The surface this nanobody covers has two parts: the edge of a β-sheet, with charged and aromatic side chains on its face, and a largely hydrophobic stretch of helix alongside. It belongs to a Pcc1-like subunit of the KEOPS complex from a Euryarchaeota archaeon.

Target: MQKAFLEFHHPRADVIERALKPESAEPMPKTSVRISKDGDRITLDIESQDMNGLRAAINSYLRWIDMTVRITDRIGE

Starting nanobody: QVQLQESGGGLVQAGGSLRLSCTASGRPSSDYAVGWFRQAPGKDREFVAAINLPDGRADNAGSVKGRFTISRDNAKNTVYLQMNSLKPEDTAVYYCAAAESGSFALFFIYMYWGQGTQVTVSS

A model of the two together, with the target as the first chain:
């Protein structure tokens, strides 16, 4: 089992966590993702049966986080 | 490739203290972070604390703020977690993990894991 833990901070962490949760509910073969929040900290606990699945999940979530942060920042203007 | 080894776990009474150590070998660069994580039986793995090794800036989970202190000794390639005022709810396997802080701006990706050390806090 391959494991990664992603961690970042955002002042609108509540909005970002809510936006990411529907994506984490989508099944990815051999891969699980759990998202949580502690204050401004957002964490993603990622497990996959192999390194390729782990890296694919990391890349997908980094792309989704980037988009979500950009949208959240624009709305708060 | 970074390899990590934890030590310092054990059995301690509530209110007591323990210090965990995480020693790294094979570290490739000066820009990385070390985090402590824990997992109790039947619970999800949770973030405990992290330290950025170049500048020593530390961050703690809300549940351990004021009780746990993360620190570093770069000369020994070692990170410590000082755990004070321990409670039975702190019982877990504690893992250290390493992330390269320069991999993605604003994100830490912990992919290099130790094997874990058991901490048991009895009431």
């Amino acid at each position: 089992m391959q494991k990664a833990f992603l961690e970042f901070h955002h002042p609108r962490a509540d909005v970002i966590e809510r936006a990411l949760k529907p994506e984490s509910a989508e099944p990815m073969p051999k891969t699980s993702v759990r998202i949580s929040k502690d204050g401004d900290r957002i964490t993603l606990d990622i497990e996959s049966q192999d390194m390729n699945g782990l890296r694919a999940a990391i890349n997908s979530y980094l792309r989704w986080i980037d988009m979500t942060v950009r949208i959240t920042d624009r709305i708060g203007e | 490739q970074v390899q990590l080894q934890e030590s310092g776990g054990g059995l301690v009474q509530a209110g007591g203290s323990l210090r965990l150590s995480c020693t790294a070998s094979g570290r490739p660069s000066s820009d990385y972070a070390v985090g402590w994580f824990r997992q109790a039986p039947g619970k999800d793995r949770e973030f405990v604390a992290a330290i950025n090794l170049p500048d020593g800036r530390a961050d703690n989970a809300g549940s351990v703020k004021g009780r746990f202190t993360i620190s570093r000794d770069n000369a020994k390639n070692t990170v410590y977690l000082q755990m004070n005022s321990l409670k039975p709810e702190d019982t877990a396997v504690y893992y250290c993990a390493a992330a390269e802080s320069g991999s993605f701006a604003l994100f830490f990706i912990y992919m290099y894991w130790g094997q874990g050390t058991q901490v048991t806090v009895s009431s």

Residues are numbered sequentially along each chain, without an antibody numbering scheme. Every structure and outcome here is computed, so even the plausible effects are unmeasured. Each design mutates the parent, the best nanobody so far.

## Arginine at 107

What does F107R do to a CDR3 residue that rests against the target's F8, L62 and I65?

Computed binding goes down. The arginine turns to the target's E7 and H9, forming a salt bridge and a backbone hydrogen bond with E7, while the binder's L106 takes over contact with F8 and L62. The new polar contacts apparently cannot repay the loss of phenylalanine from that hydrophobic patch.

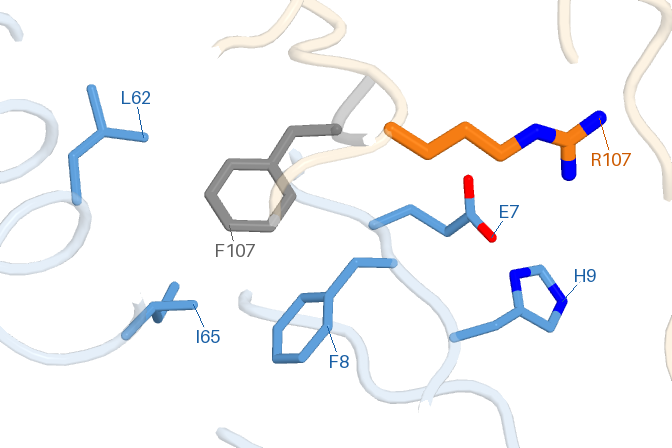
F107R near the target's E7, F8, H9, L62 and I65, with the old side chain gray, the new one orange and target residues blue. Each close-up shows one of several predicted models, with close polar atoms joined by dashes; the text goes by what most predictions agree on, which may be fewer bonds.

## Two CDR3 aromatics

How does the binder take F104Y with Y110K? Its F104 touches the target's L62, and its Y110 lies against the target's F5, pairing with it backbone to backbone.

Predicted affinity is far lower, and no reliable pose emerges. Both mutations add polarity at hydrophobic contacts, so either could be responsible.

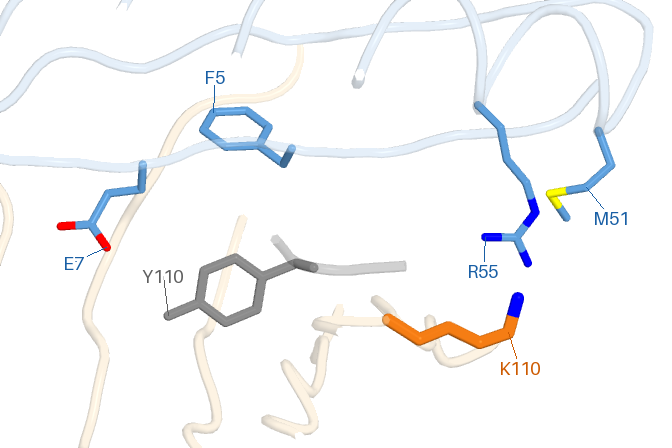
Y110K laid onto the parent's pose, with the target's F5, E7, M51 and R55.

## A pair of tryptophans

Is there room for D59W and F108W? In CDR2, D59 makes a salt bridge to the target's R41 and a hydrogen bond to H9, though it sits near the like-charged E7. The binder's F108 bonds to E7 through the backbone.

Computed binding drops sharply, leaving the complex without a dependable model. Lost polar contacts or added bulk could explain it.

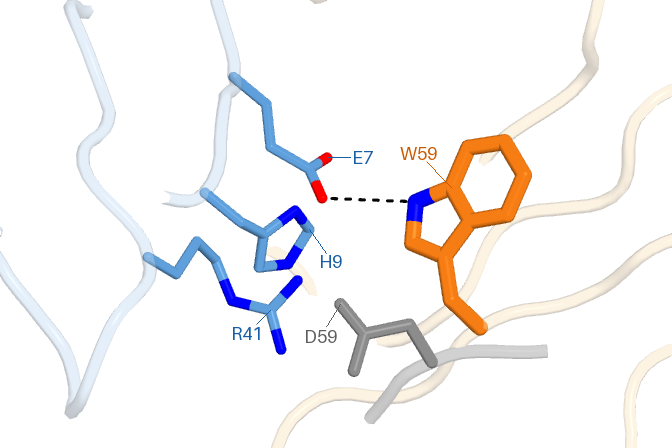
D59W beside the target's E7, H9 and R41.

## Isoleucine and leucine

Can aliphatic side chains replace rings, as in F107I plus Y110L? The binder's F107 covers the target's F8, L62 and I65, while Y110 rests on F5.

The pair gives much lower predicted affinity and no trustworthy pose. Both replacements are hydrophobic, which suggests that shape or size matters at one or both sites.

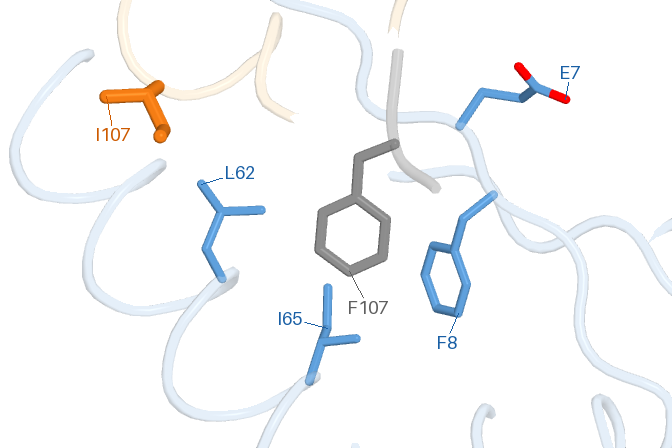
F107I superposed on the parent's pose, among the target's E7, F8, L62 and I65.

## Lysine at 111

What happens with M111K, where the binder's methionine nestles against M51 and I58 of the target's helix?

Computed binding falls steeply, and the binder has no convincing placement. Lysine is similarly long and flexible, but it probably brings an unwelcome positive charge to a greasy site near the target's K3 and R55.

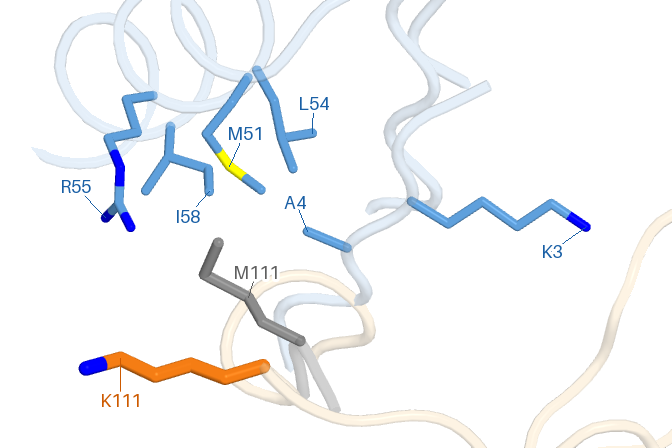
M111K laid onto the parent's pose, with the target's K3, M51, L54, R55 and I58.

## Glutamine at 111

Would an uncharged side chain, M111Q, suit that same contact with the target's M51 and I58?

Predicted affinity is again far lower, with no settled pose. Charge is therefore unlikely to be the whole story: a polar amide also seems a poor substitute for methionine's nonpolar tip.

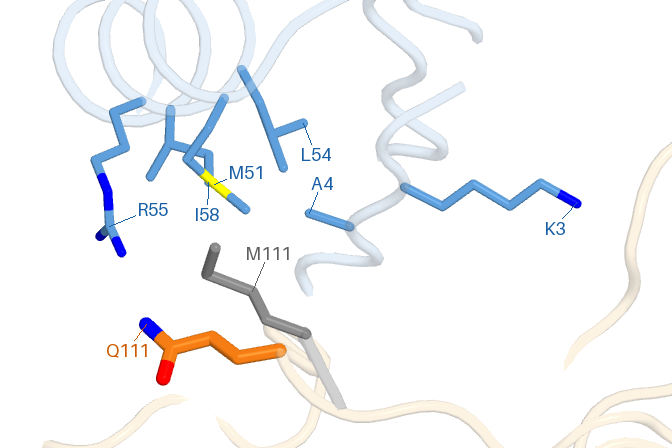
M111Q overlaid on the parent's pose, near the target's M51, L54, R55 and I58.

## Two alanines

What if F108A and M111A trim both side chains? The binder's F108 pairs with the backbone of the target's E7, and M111 contacts M51 and I58.

Computed binding goes down, though a pose survives. A108 keeps the backbone bond, but A111 only grazes the target's K3, and the binder's F104 leaves L62. Lost hydrophobic contact is the likely cost, although the two mutations cannot be separated.

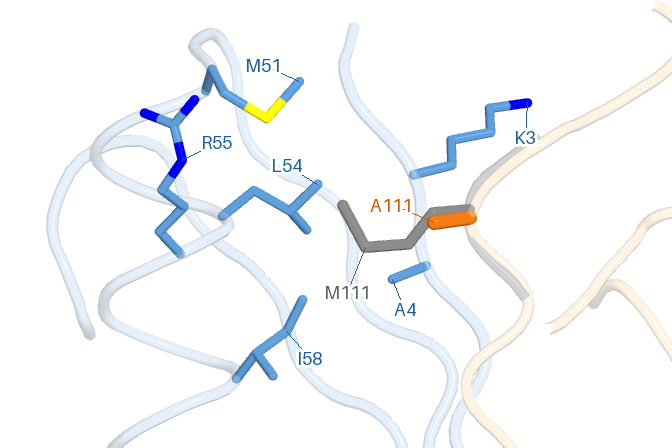
M111A with the target's K3, M51, L54 and I58.

## Positions 59 and 109

How do D59Y and I109V fare together? The binder's D59 engages the target's H9 and R41, and I109 sits between sheet and helix against L6 and I58.

Predicted affinity is much lower, and the binder's position becomes uncertain. Valine may leave a gap, or tyrosine may disturb the polar contacts.

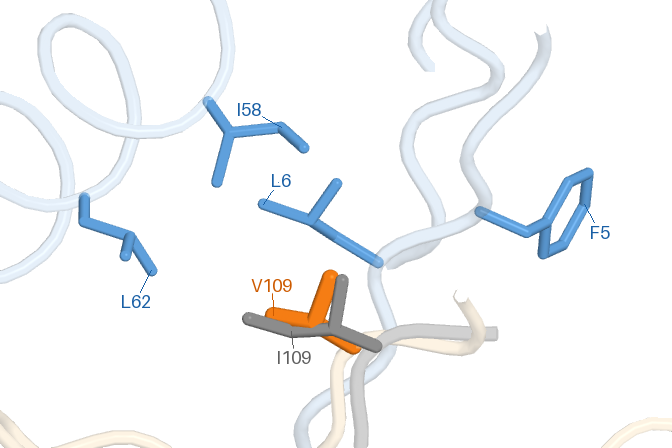
I109V near the target's F5, L6, I58 and L62.

## Leucine at 110

What does Y110L do alone, replacing the ring that lies on the target's F5?

Computed binding goes down heavily, with no credible pose. Leucine could in principle make the same backbone bond, so the tyrosine side chain seems to matter, perhaps by holding the paired strands together. This mutation could also account for the earlier result with F107I, leaving isoleucine's own effect unknown.

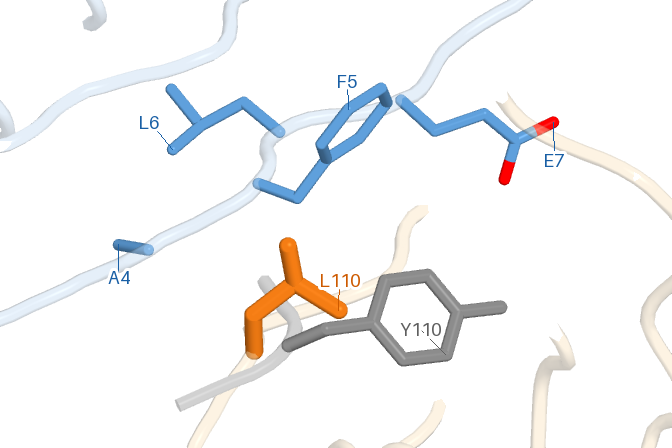
Y110L laid onto the parent's pose, beside the target's A4, F5, L6 and E7.

## Positions 31 and 106

Do D31I and L106G make a difference? D31, in CDR1, has no consistent contact with the target, and the binder's L106 only brushes E7 and F8.

Predicted affinity is higher, and this design becomes the parent. I31 still has no steady contact and G106 remains peripheral, so the contacts do not explain the gain. Glycine might let CDR3 bend more easily, but either mutation could be responsible.

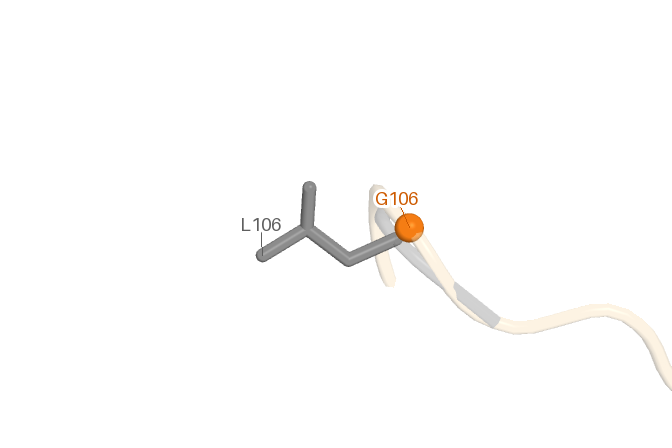
L106G, with no target residue close enough to be drawn.

## Neighbors in CDR3

What about G106Q with F107L? The binder's glycine skims the target's E7 and F8, and the phenylalanine contacts F8, L62 and I65.

Computed binding drops a long way, and no pose can be trusted. Glutamine may restrict the loop, or leucine may fit the patch poorly.

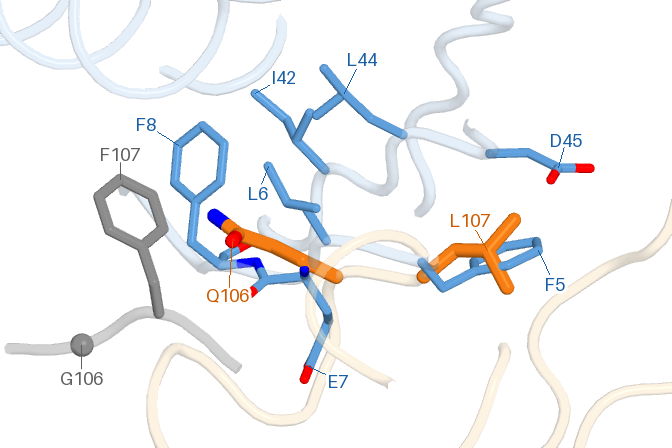
G106Q and F107L laid onto the parent's pose, near the target's F5, L6, E7 and F8.

## Glutamate at 111

How does a negative charge, M111E, behave where methionine meets the target's M51 and I58?

Predicted affinity is lower. Glutamate gives up those contacts and forms a salt bridge with the target's R55. That partial compensation may explain why a pose persists here, unlike with lysine or glutamine.

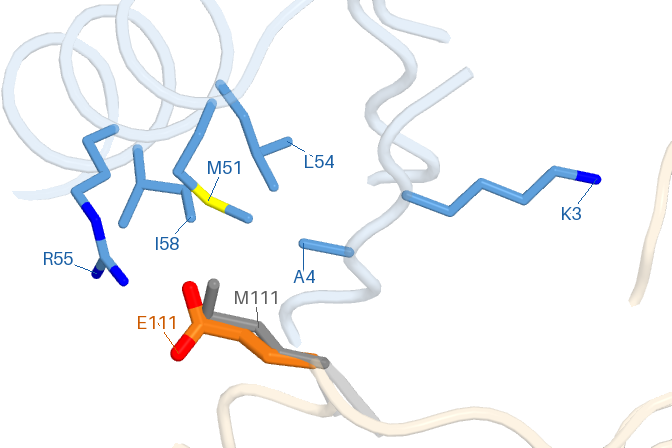
M111E with the target's K3, M51, R55 and I58.

## Tyrosine at 107

What does F107Y change by adding a hydroxyl to the ring on the target's F8, L62 and I65?

Computed binding goes up, and Y107 is carried forward. The ring keeps the same partners, while the binder's R45 loses salt bridges to the target's D45 and E47. Preserved packing suggests why tyrosine is tolerated, but the contacts do not reveal why it improves on phenylalanine.

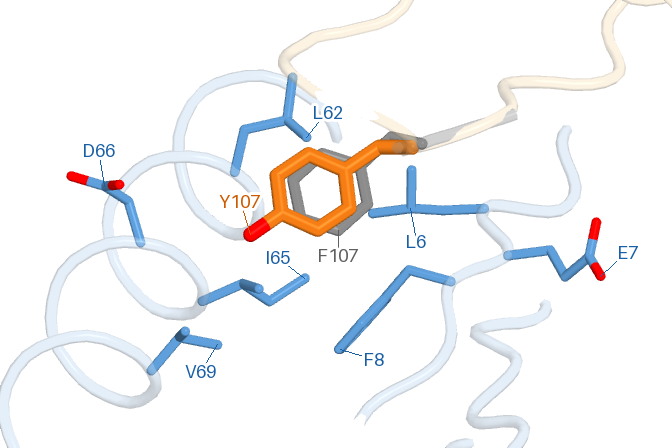
F107Y among the target's F8, L62, I65, D66 and V69.

## Positions 33 and 107

What follows from A33R with Y107M? A33, in CDR1, makes no lasting target contact, while Y107 lies on the target's F8, L62 and I65.

Predicted affinity is higher, and both mutations join the parent. R33 forms a salt bridge with the target's E7, and M107 keeps the ring's partners while also reaching L6. The binder's F47 and F108 now press against E7 and its I109 reaches L62, though D59 lets go of H9 and R41. Charge pairing and methionine's flexible fit are both plausible contributors, and neither is tested alone.

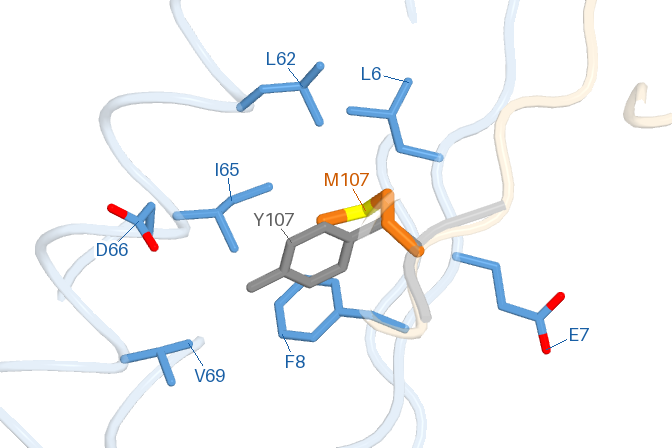
Y107M among the target's L6, F8, L62 and I65.

## Proline and arginine

Can the binder's strand accommodate F108P and I109R? F108 touches the target's E7 and bonds to its backbone, while I109 contacts L6, I58 and L62.

Computed binding plunges, with no reliable pose. Proline lacks the backbone NH used in strand pairing, and arginine puts a charge among hydrophobic residues. Either might be enough.

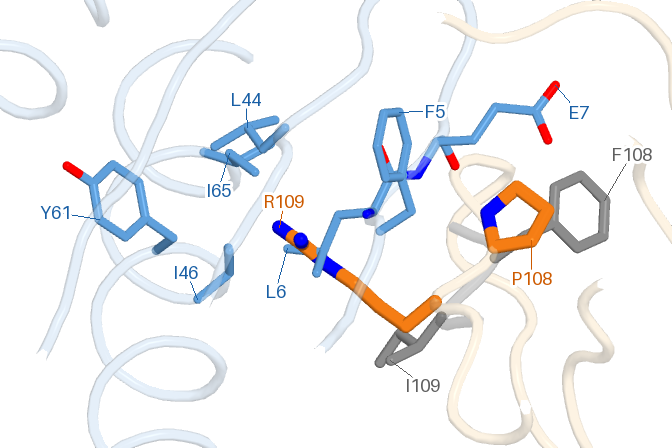
F108P and I109R laid onto the parent's pose, near the target's F5, L6, E7 and I65.

## Charges around the target's E7

What is the effect of R33Y with D59L? The binder's R33 pairs with the target's E7, while D59 now merely sits close to that like charge.

Predicted affinity is far lower, and the pose is unresolved. Losing the salt bridge may outweigh any relief from repulsion, though leucine could bring its own penalty.

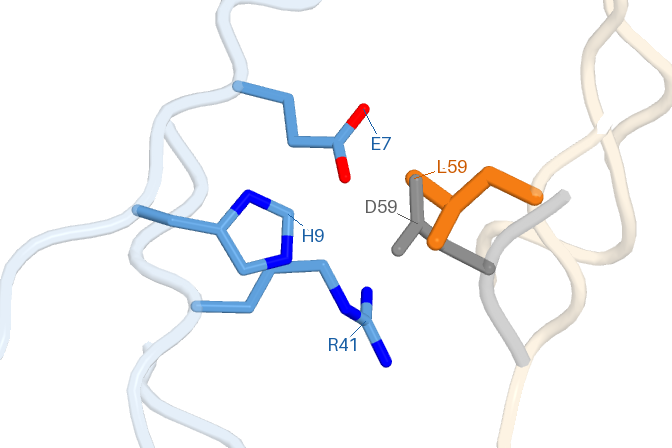
D59L near the target's E7, H9 and R41.

## What the target wants

The best design carries D31I, A33R, L106G and F107M. Its predicted affinity is far higher than the starting nanobody's, and its interface is modelled with confidence.

Final nanobody: QVQLQESGGGLVQAGGSLRLSCTASGRPSSIYRVGWFRQAPGKDREFVAAINLPDGRADNAGSVKGRFTISRDNAKNTVYLQMNSLKPEDTAVYYCAAAESGSFAGMFIYMYWGQGTQVTVSS

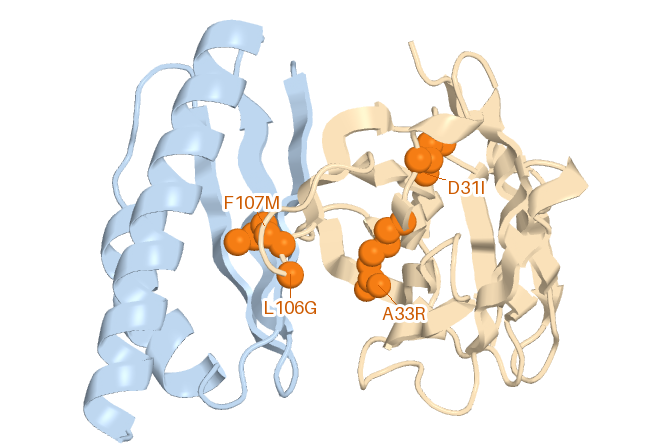
The final complex, with the target pale blue, the binder pale orange and side chains that differ from the start as orange spheres.

The predictions favor a CDR3 that extends the target's sheet, with binder residues 108, 110 and 113 hydrogen-bonding to the backbone of E7, F5 and K3. Tyrosine is preferred at 110, against the target's F5. Facing the helix, they favor hydrophobic side chains: methionine or an aromatic ring at 107 for the F8, L62 and I65 patch, isoleucine at 109, and methionine at 111, which ends up against L54 and I58.

Around this core, the favored design has R33 paired with the target's E7, and its untested framework residues D44 and R45 form salt bridges with the target's R34, D45 and E47. I31 and G106 help as a pair, for unclear reasons.

The predictions argue against arginine at 107, leucine or probably lysine at 110, and polar or charged residues at 111, even when a salt bridge results. Proline at 108, arginine at 109 and large hydrophobic residues at 59 also look risky, though each appears only alongside another mutation.